# Redesigning a nanobody against a Natronolimnohabitans transcriptional regulator

A helical leucine, flanked by a serine and a pair of cysteines, marked the site where a nanobody was modelled on its target, a transcriptional regulator from Natronolimnohabitans (possibly one domain of it). All structures and effects on binding described here came from computation, not experiment.

Target sequence: MGQLRTELYDSLSNHHRRRLLLELLTESPRTASISRVDDETERLEFHHVHLPKLDDYGFIEWHRSLCCIERGPRFDDARPILEQVAADTDRFSTCN

Starting nanobody: QVQLQESGGGLVQAGGSLRLSCAASGRTFSIEAMGWFRQAPGKEREFVAAIDWDDGTTYDADSVKGRFAISRDNAKNTVYLQMNSLKPEDTAVYYCAARVAEDDDGYEIYKLYWGQGTQVTVSS

Predicted complex (target, then binder):
């Protein structure tokens, strides 16, 4: 229980990992890429740090060959928190 | 834009075999990899197999290892899934997937395309 919460907060502490997990709430499998492609450092970090971290935690399953991800075996454990984060993000993305 | 056309699904008895095909077509594109996912009733879509387009390296899910074989025909932009020793648990809609690379102003972008799926039903 505390391990899951710690791993999930770590996962959500980076905006790329957070966005990826939130997108998996509505669509799985998905392309494992950053929509912006003009920053090589971010692209390398995404593939060498972010995707491996989420895969190791079990929140995603990463298929490197297809460069895609699907909801991992522990995704449903994270889902209630992810849904709360999605609701808060939508509230803050509107004016004020 | 790439379209994927699956074929080869159907009803088969346990222990039987099926061969799925998926052809990619469309405007200018470069295939990086192709593969198969499946979605059984009441379950999430899951990975089955993939093949790297250039060197032909294959990857199989543990649940199908030794029974399914993925292969490709680069000239036809087509991937195949040979399914042997089929079990009722292999019953699912099988979806073709293709990772396609495009050059956008000196940057590589990758798109994942999906087929509409083909039903495989394995009766006991």
């Amino acid at each position: 229980m505390g391990q899951l919460r710690t791993e999930l907060y770590d996962s959500l502490s980076n905006h790329h990992r957070r966005r990826l997990l939130l997108e998996l709430l509505t669509e799985s499998p998905r392309t494992a890429s950053i929509s912006r492609v003009d920053d090589e450092t971010e692209r390398l970090e995404f593939h060498h740090v972010h995707l491996p971290k989420l895969d190791d935690y079990g929140f995603i399953e990463w298929h490197r060959s297809l460069c895609c991800i699907e909801r991992g075996p522990r995704f449903d454990d994270a889902r209630p928190i992810l849904e709360q984060v999605a609701a808060d993000t939508d509230r803050f993305s509107t004016c004020n | 834009q790439v379209q994927l056309q699956e074929s080869g699904g159907g009803l088969v008895q346990a222990g039987g075999s099926l061969r799925l095909s998926c052809a990619a077509s469309g405007r200018t594109f470069s295939i990086e990899a192709m593969g198969w996912f499946r979605q059984a009733p009441g379950k999430e879509r899951e990975f089955v197999a993939a093949i790297d387009w250039d060197d032909g390296t294959t990857y199989d899910a543990d649940s199908v290892k030794g029974r399914f074989a993925i292969s490709r025909d680069n000239a036809k932009n087509t991937v195949y899934l040979q399914m042997n020793s089929l079990k009722p648990e292999d019953t699912a809609v099988y979806y073709c997937a293709a990772r396609v690379a495009e050059d956008d102003d000196g940057y590589e972008i990758y798109k994942l395309y999906w087929g509409q799926g083909t039903q495989v039903t394995v009766s006991s």

Numbering runs sequentially along each chain rather than by an antibody convention. At the start, the binder's CDR loops gathered around target Ser65, Leu66, Cys67 and Cys68. Its framework also took part: Phe37, Arg45 and Trp114 lay against target Pro29, Phe47 met target His63, and Glu44 formed a salt bridge with target Arg71. Every replacement was made in the binder, and each variant was compared with the best design so far, called the working design.

1. A33Y/G35P/L112Y replaced CDR1 Ala33, which rested on target Ser65, CDR1 Gly35, which grazed target Leu66, and CDR3 Leu112, which met target Cys68. With these replacements, the nanobody was predicted to bind far worse. No reliable pose emerged. The tyrosines may have crowded the interface, or proline may have distorted the backbone.

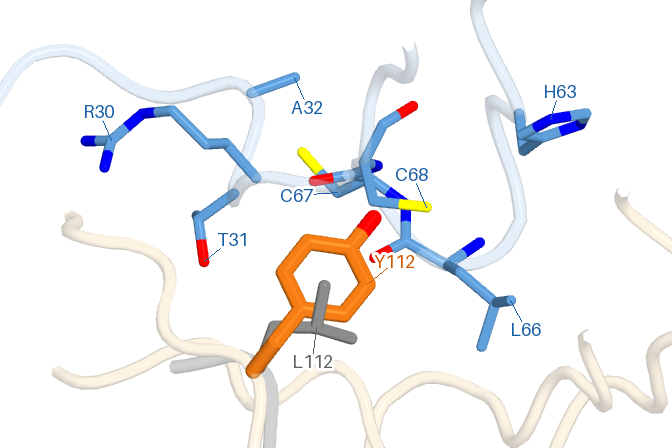
L112Y is overlaid on the earlier pose, with the old side chain gray, the new one orange, and target residues including Thr31, Leu66 and Cys68 blue. Dashes in these pictures mark polar contacts in a single prediction; the text follows the consensus of the predictions, so the two can differ.

2. G35F/K111S put an aromatic ring at Gly35, beside target Leu66, and shortened CDR3 Lys111, which had no lasting target contact. Relative to the working design, the pair lowered predicted affinity. The binder could not be placed with confidence, perhaps because phenylalanine needed room that glycine had not.

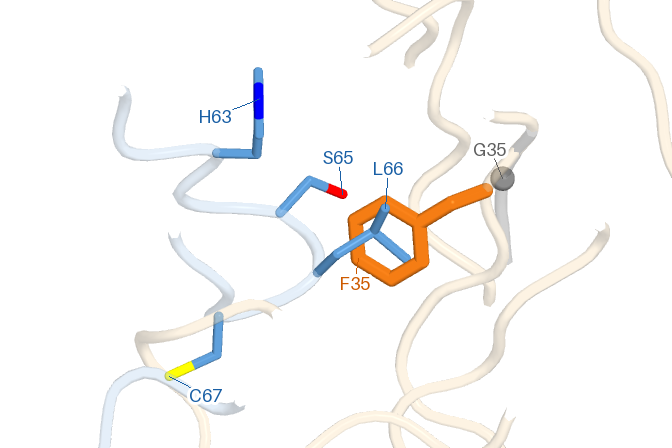
G35F is overlaid on the earlier pose near target His63, Ser65 and Leu66.

3. G35Y/Y59H changed the same glycine near target Leu66, along with CDR2 Tyr59, which leaned on target Ser65. The variant was a worse predicted binder than the working design. Its pose was uncertain. A second loss with a ring at binder position 35 suggested limited space there.

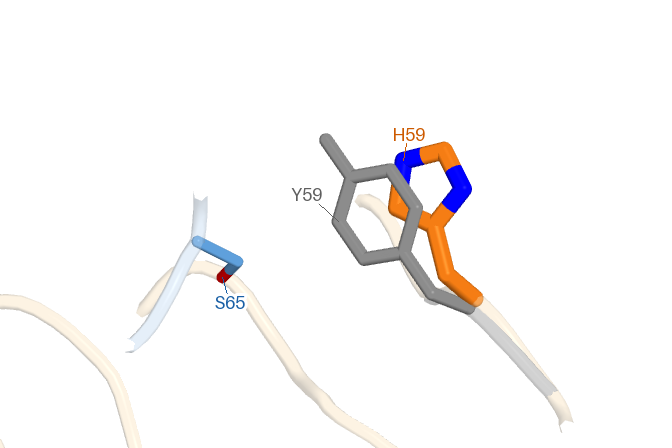
Y59H is overlaid on the earlier pose beside target Ser65.

4. D52N/R99I/Y107E altered CDR2 Asp52, hydrogen-bonded to target Ser65, CDR3 Arg99, lying across target Leu66 and Cys67, and CDR3 Tyr107, which had no steady partner. With these in place, modelled binding was far worse. No dependable complex remained to explain why, although all three replacements changed charge.

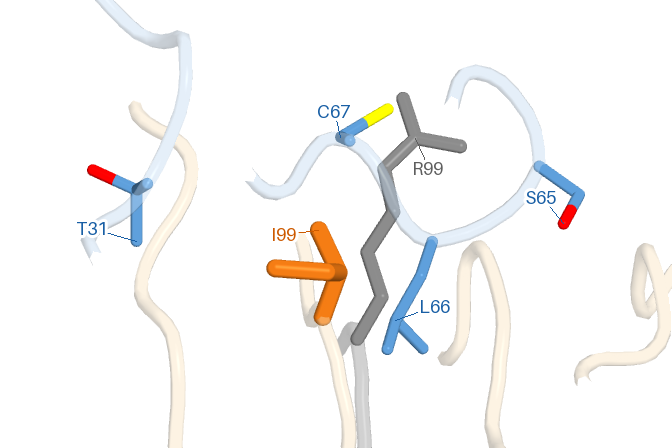
R99I is shown with target Thr31, Ser65, Leu66 and Cys67.

5. A97V/K111R enlarged CDR3 Ala97, which just reached target Leu66, and replaced the noncontacting Lys111. Against the working design, the pair raised predicted affinity, and both replacements were carried forward. Val97 now packed against target Leu66, while Arg111 found no steady partner. Valine's extra methyl groups probably improved the hydrophobic fit, though its effect was not isolated.

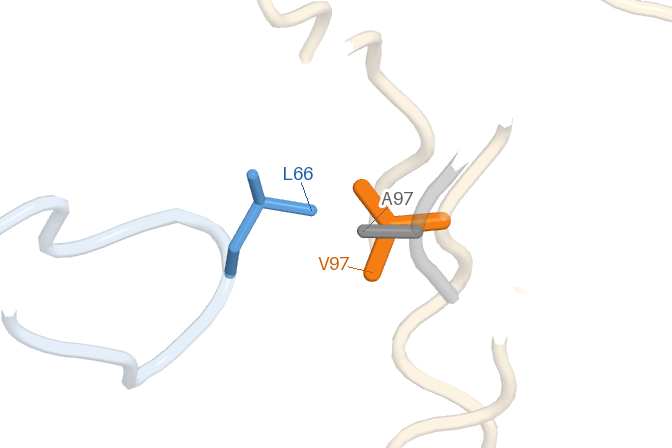
A97V is shown beside target Leu66.

6. V97A/Y107D trimmed the valine resting on target Leu66 and placed an acid at the noncontacting Tyr107. This variant was a worse predicted binder than the working design. Ala97 scarcely reached the leucine, and Asp107 made no lasting contact. Binder Phe37 gained packing with target His63 and Leu66, and binder Leu112 with target Cys68, but these apparently did not compensate.

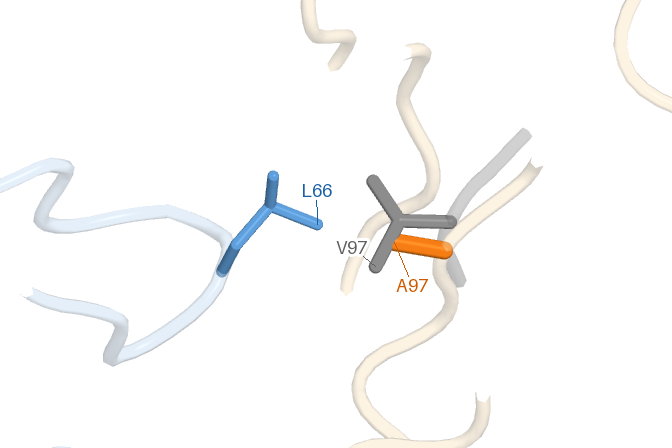
V97A is shown beside target Leu66.

7. M34Y/Y59T/R99N replaced CDR1 Met34 and CDR2 Tyr59, which now only brushed target Leu66 and Ser65 respectively, and Arg99, which covered target Leu66 and Cys67. The nanobody was expected to bind about equally well, and the working design stood. Tyr34 and Thr59 stayed peripheral, while Asn99 hydrogen-bonded to the target backbone at Leu66 and Cys67. Gains may have balanced losses, which included binder Phe47's backbone hydrogen bond to target Glu70.

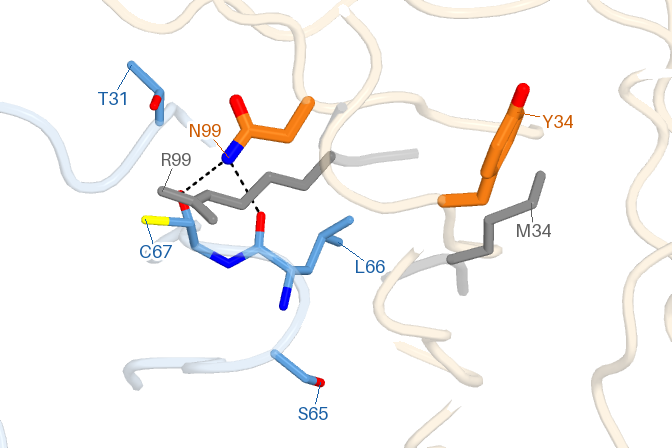
R99N and M34Y are shown with target Thr31, Ser65, Leu66 and Cys67.

8. G35P/R99V changed Gly35, at the edge of target Leu66, and Arg99, against target Leu66 and Cys67. Predicted affinity fell far below that of the working design. No convincing pose was found. Proline restricts the backbone and lacks an amide hydrogen, a possible reason why both variants carrying Pro35 fared badly.

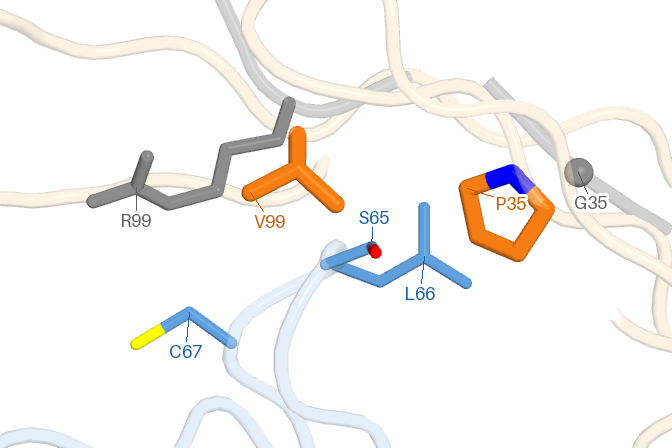
R99V and G35P are overlaid on the earlier pose near target Ser65, Leu66 and Cys67.

9. A33D/Y59G/V97P replaced Ala33, packed against target Ser65, Tyr59, lightly touching that serine, and Val97, against target Leu66. The variant was a far worse predicted binder. Its placement was unresolved. A charge in close quarters at position 33, or proline disrupting the backbone at 97, could have been responsible.

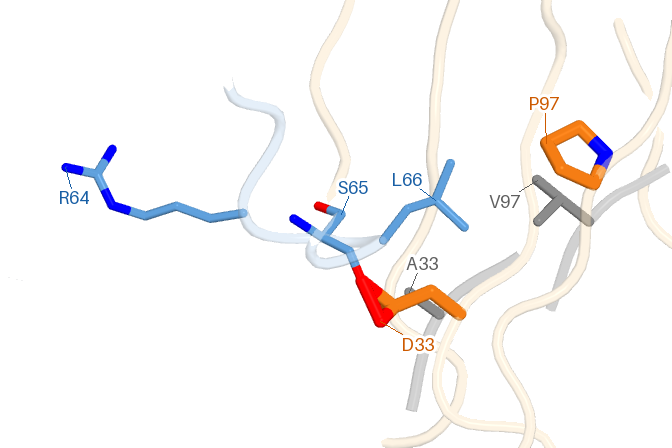
A33D and V97P are shown with target Arg64, Ser65 and Leu66.

10. A33V/L112W enlarged Ala33, on target Ser65, and Leu112, which in this working design met target Leu66. With both in place, binding was predicted to be far worse. The model gave no trustworthy pose. Both positions remained hydrophobic, so excess bulk seemed the likelier cause.

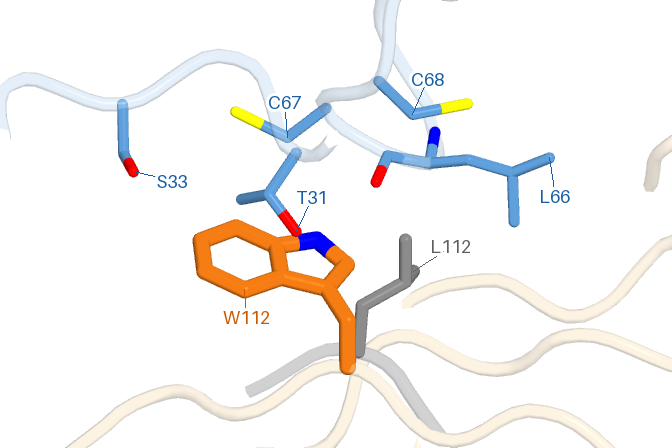
L112W is overlaid on the earlier pose near target Thr31, Leu66, Cys67 and Cys68.

11. Y59N/L112K exchanged Tyr59, grazing target Ser65, and Leu112, against target Leu66. Predicted affinity stayed near baseline, and neither replacement was kept. Asn59 brushed target His63. Lys112 packed against target Thr31 and Cys68 and hydrogen-bonded to Thr31 and the backbone of Leu66 and Cys67, while binder Trp114 lost its packing with target Pro29. Lysine's slender chain and polar tip apparently offered an even trade.

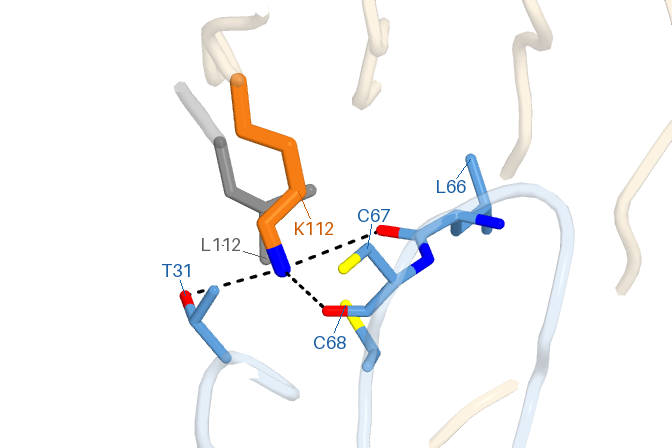
L112K is shown with target Thr31, Leu66, Cys67 and Cys68.

12. A50V/L112R enlarged two residues that touched target Leu66, CDR2 Ala50 and CDR3 Leu112. The variant was a far worse predicted binder than the working design. It had no well-defined pose. Since lysine had been tolerated at 112, positive charge alone was an unlikely explanation; valine or arginine's broader tip may have crowded the site.

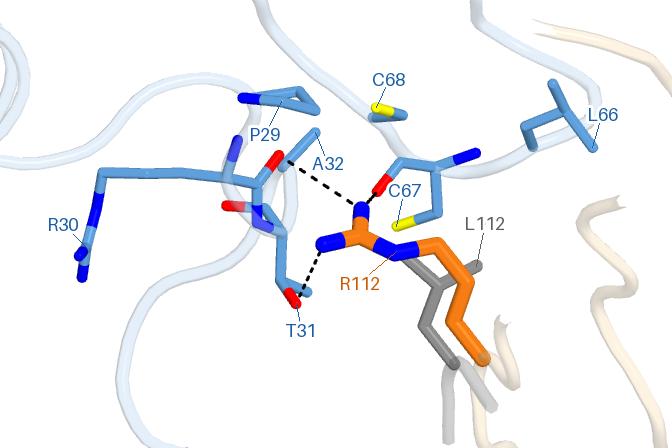
L112R is shown with target Pro29, Thr31, Leu66 and Cys68.

13. M34I/D52V/R99L replaced Met34, barely reaching target Leu66, Asp52, bonded to target Ser65, and Arg99, across target Leu66 and Cys67. With these changes, the nanobody was expected to bind worse. Ile34 remained marginal and Leu99 preserved the packing, but Val52 could not supply the hydrogen bond. That loss, with others including binder Phe47's bond to target Glu70, perhaps outweighed a new bond from binder Tyr107 to target Asp38.

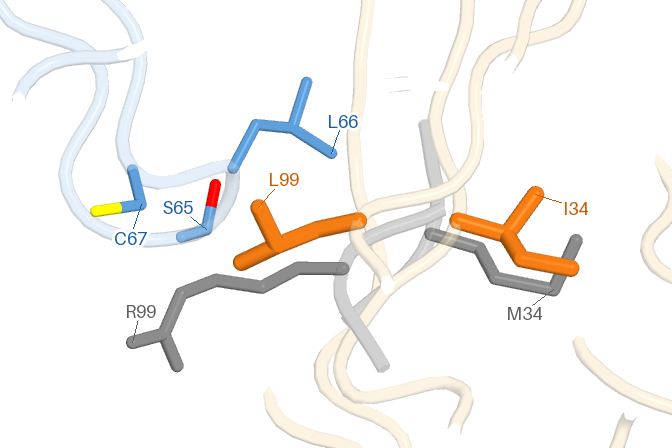
R99L and M34I are shown with target Ser65, Leu66 and Cys67.

14. D52S/L112Y shortened the aspartate bonded to target Ser65 and enlarged the leucine lying against target Leu66. Relative to the working design, predicted affinity dropped sharply. No reliable arrangement emerged. Every variant with an aromatic residue at 112 had now fared badly, suggesting a poor fit for rings, though each carried other replacements.

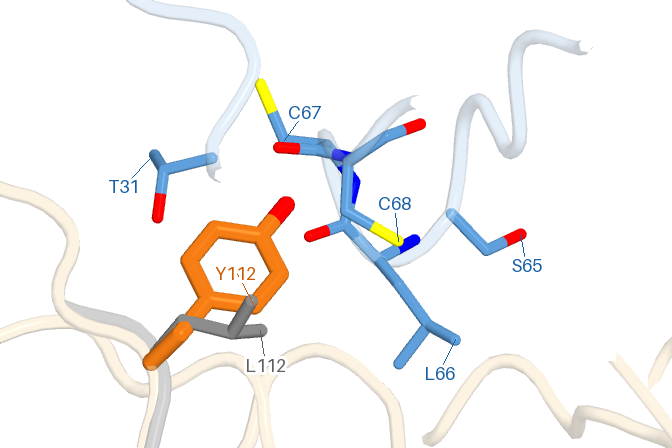
L112Y is overlaid on the earlier pose near target Thr31, Leu66, Cys67 and Cys68.

15. D52N/V97A neutralized Asp52, the partner of target Ser65, and shortened Val97, the partner of target Leu66. The variant was a worse predicted binder than the working design. Both new residues only skimmed those partners. As in variant 6, added packing by binder Phe37 and Leu112 seemed insufficient to cover the losses.

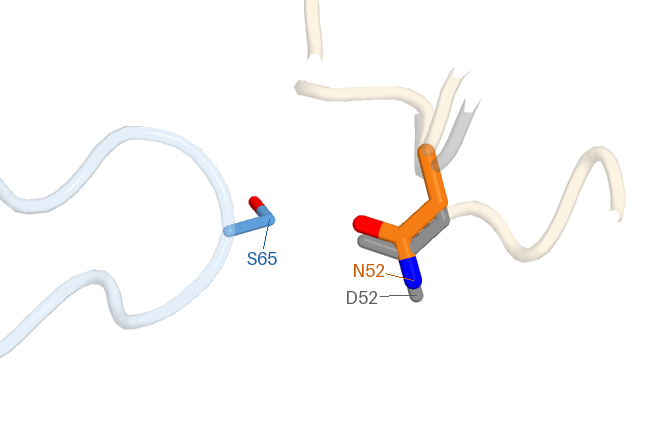
D52N is shown beside target Ser65.

16. A33G/R99G/Y110R removed the side chains of Ala33, on target Ser65, and Arg99, on target Leu66 and Cys67, and replaced CDR3 Tyr110, which had no steady contact. With all three, the nanobody was predicted to bind better and became the working design. Gly33 formed a backbone-to-backbone hydrogen bond with target Ser65, Gly99 made only glancing contacts, and Arg110 packed against target Cys67. Binder Leu112 also gained target Cys68. The glycines may have allowed a closer approach to the target helix.

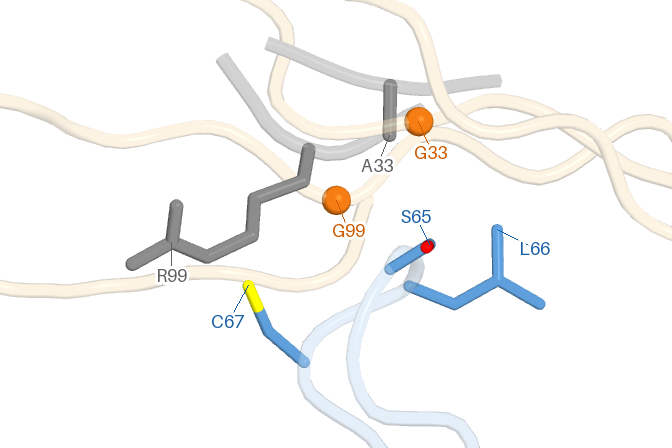
R99G and A33G are shown with target Ser65, Leu66 and Cys67.

17. Y107K/R110S replaced Tyr107, now grazing target Arg36, and Arg110, against target Cys67. The pair raised predicted affinity over the working design and was carried forward. Ser110 kept the cysteine contact, while Lys107 lay near the like charge of target Arg43. Binder Phe37, Arg45 and Leu112 gained packing with target Glu70, Pro29 and Thr31 respectively, but Asp52 lost its bond to target Ser65 and Leu112 its packing with target Leu66. These mixed changes did not clearly explain the gain.

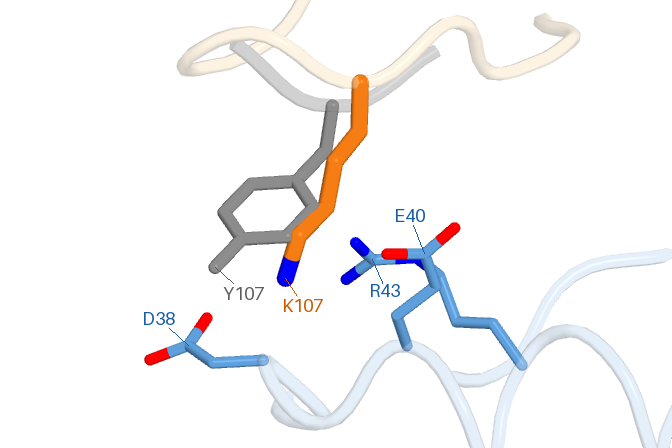
Y107K is shown near target Asp38, Glu40 and Arg43, with the old binder overlaid on the new pose.

18. G33V/I109T/S110I altered Gly33, backbone-bonded to target Ser65, CDR3 Ile109, without a steady partner, and Ser110, against target Cys67. The variant was a far worse predicted binder. It could not be positioned confidently. Crowding at 33 would fit the earlier results with larger residues there, although the CDR3 replacements may have contributed.

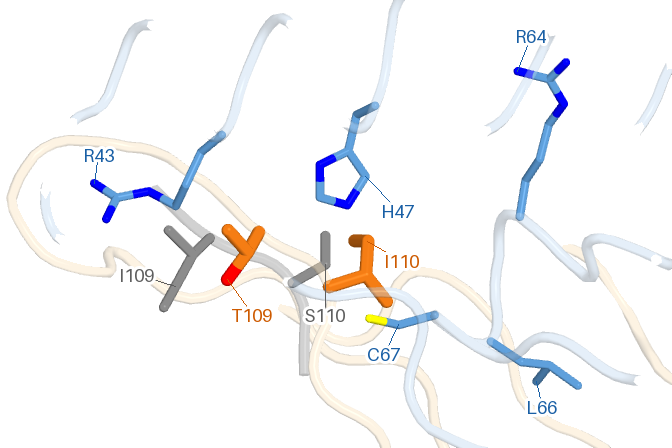
S110I and I109T are overlaid on the earlier pose near target Arg43, His47, Arg64 and Cys67.

19. M34V/I109W changed Met34, at the fringe of target Leu66, and the noncontacting Ile109. Compared with the working design, the pair lowered predicted affinity. Val34 stayed marginal, Trp109 packed against target Ile34 and Ser35, and binder Asp52 regained its bond to target Ser65. Binder Leu112 lost its packing with target Cys67, but the contacts overall gave no clear reason for the decline.

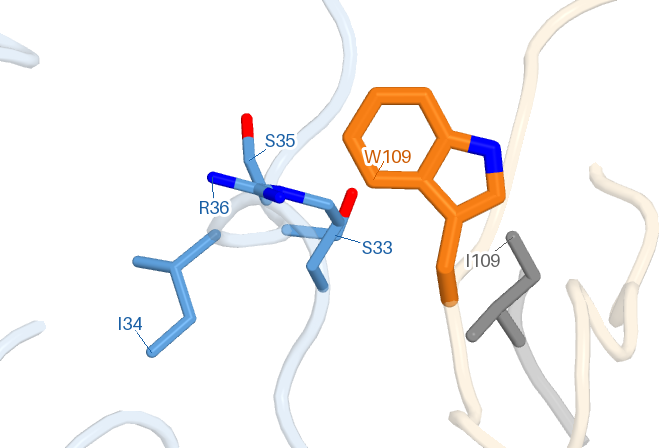
I109W is shown near target Ser33, Ile34, Ser35 and Arg36, with the old binder overlaid on the new pose.

The best design was variant 17, which differed from the start by A33G/A97V/R99G/Y107K/Y110S/K111R. It was predicted to bind far better than the starting nanobody, and its interface was modelled with confidence.

Final nanobody: QVQLQESGGGLVQAGGSLRLSCAASGRTFSIEGMGWFRQAPGKEREFVAAIDWDDGTTYDADSVKGRFAISRDNAKNTVYLQMNSLKPEDTAVYYCVAGVAEDDDGKEISRLYWGQGTQVTVSS

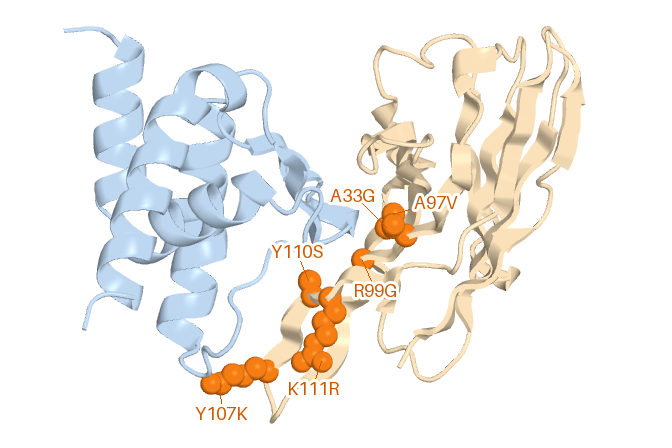
The final complex is shown with the target pale blue, the binder pale orange, and side chains that differ from the start as orange spheres.

The predictions favored compact residues around target Ser65 and Leu66: binder Gly33 for a backbone hydrogen bond to the serine, and Ala50 and Val97 for hydrophobic packing against the leucine. Binder Ser110 and Leu112 covered target Cys67, with Leu112 also reaching Thr31 and Cys68, and position 99 needed no side chain in this setting. The framework contacts, never varied, completed the interface. Phe37, Arg45 and Trp114 gathered at target Pro29, Phe47 met target His63 and Glu70, and Glu44 paired with target Arg71.

The predictions disfavored variants with anything larger than alanine at binder position 33, rings or proline at 35, valine at 50, alanine or proline in place of Val97, and aromatics or arginine at 112, where lysine was tolerated. Variants replacing Asp52 also lost ground, although the final design lacked its hydrogen bond. Because replacements always came in groups, these preferences remained inferences, but together they pointed to a close fit of small and medium side chains around the target's leucine.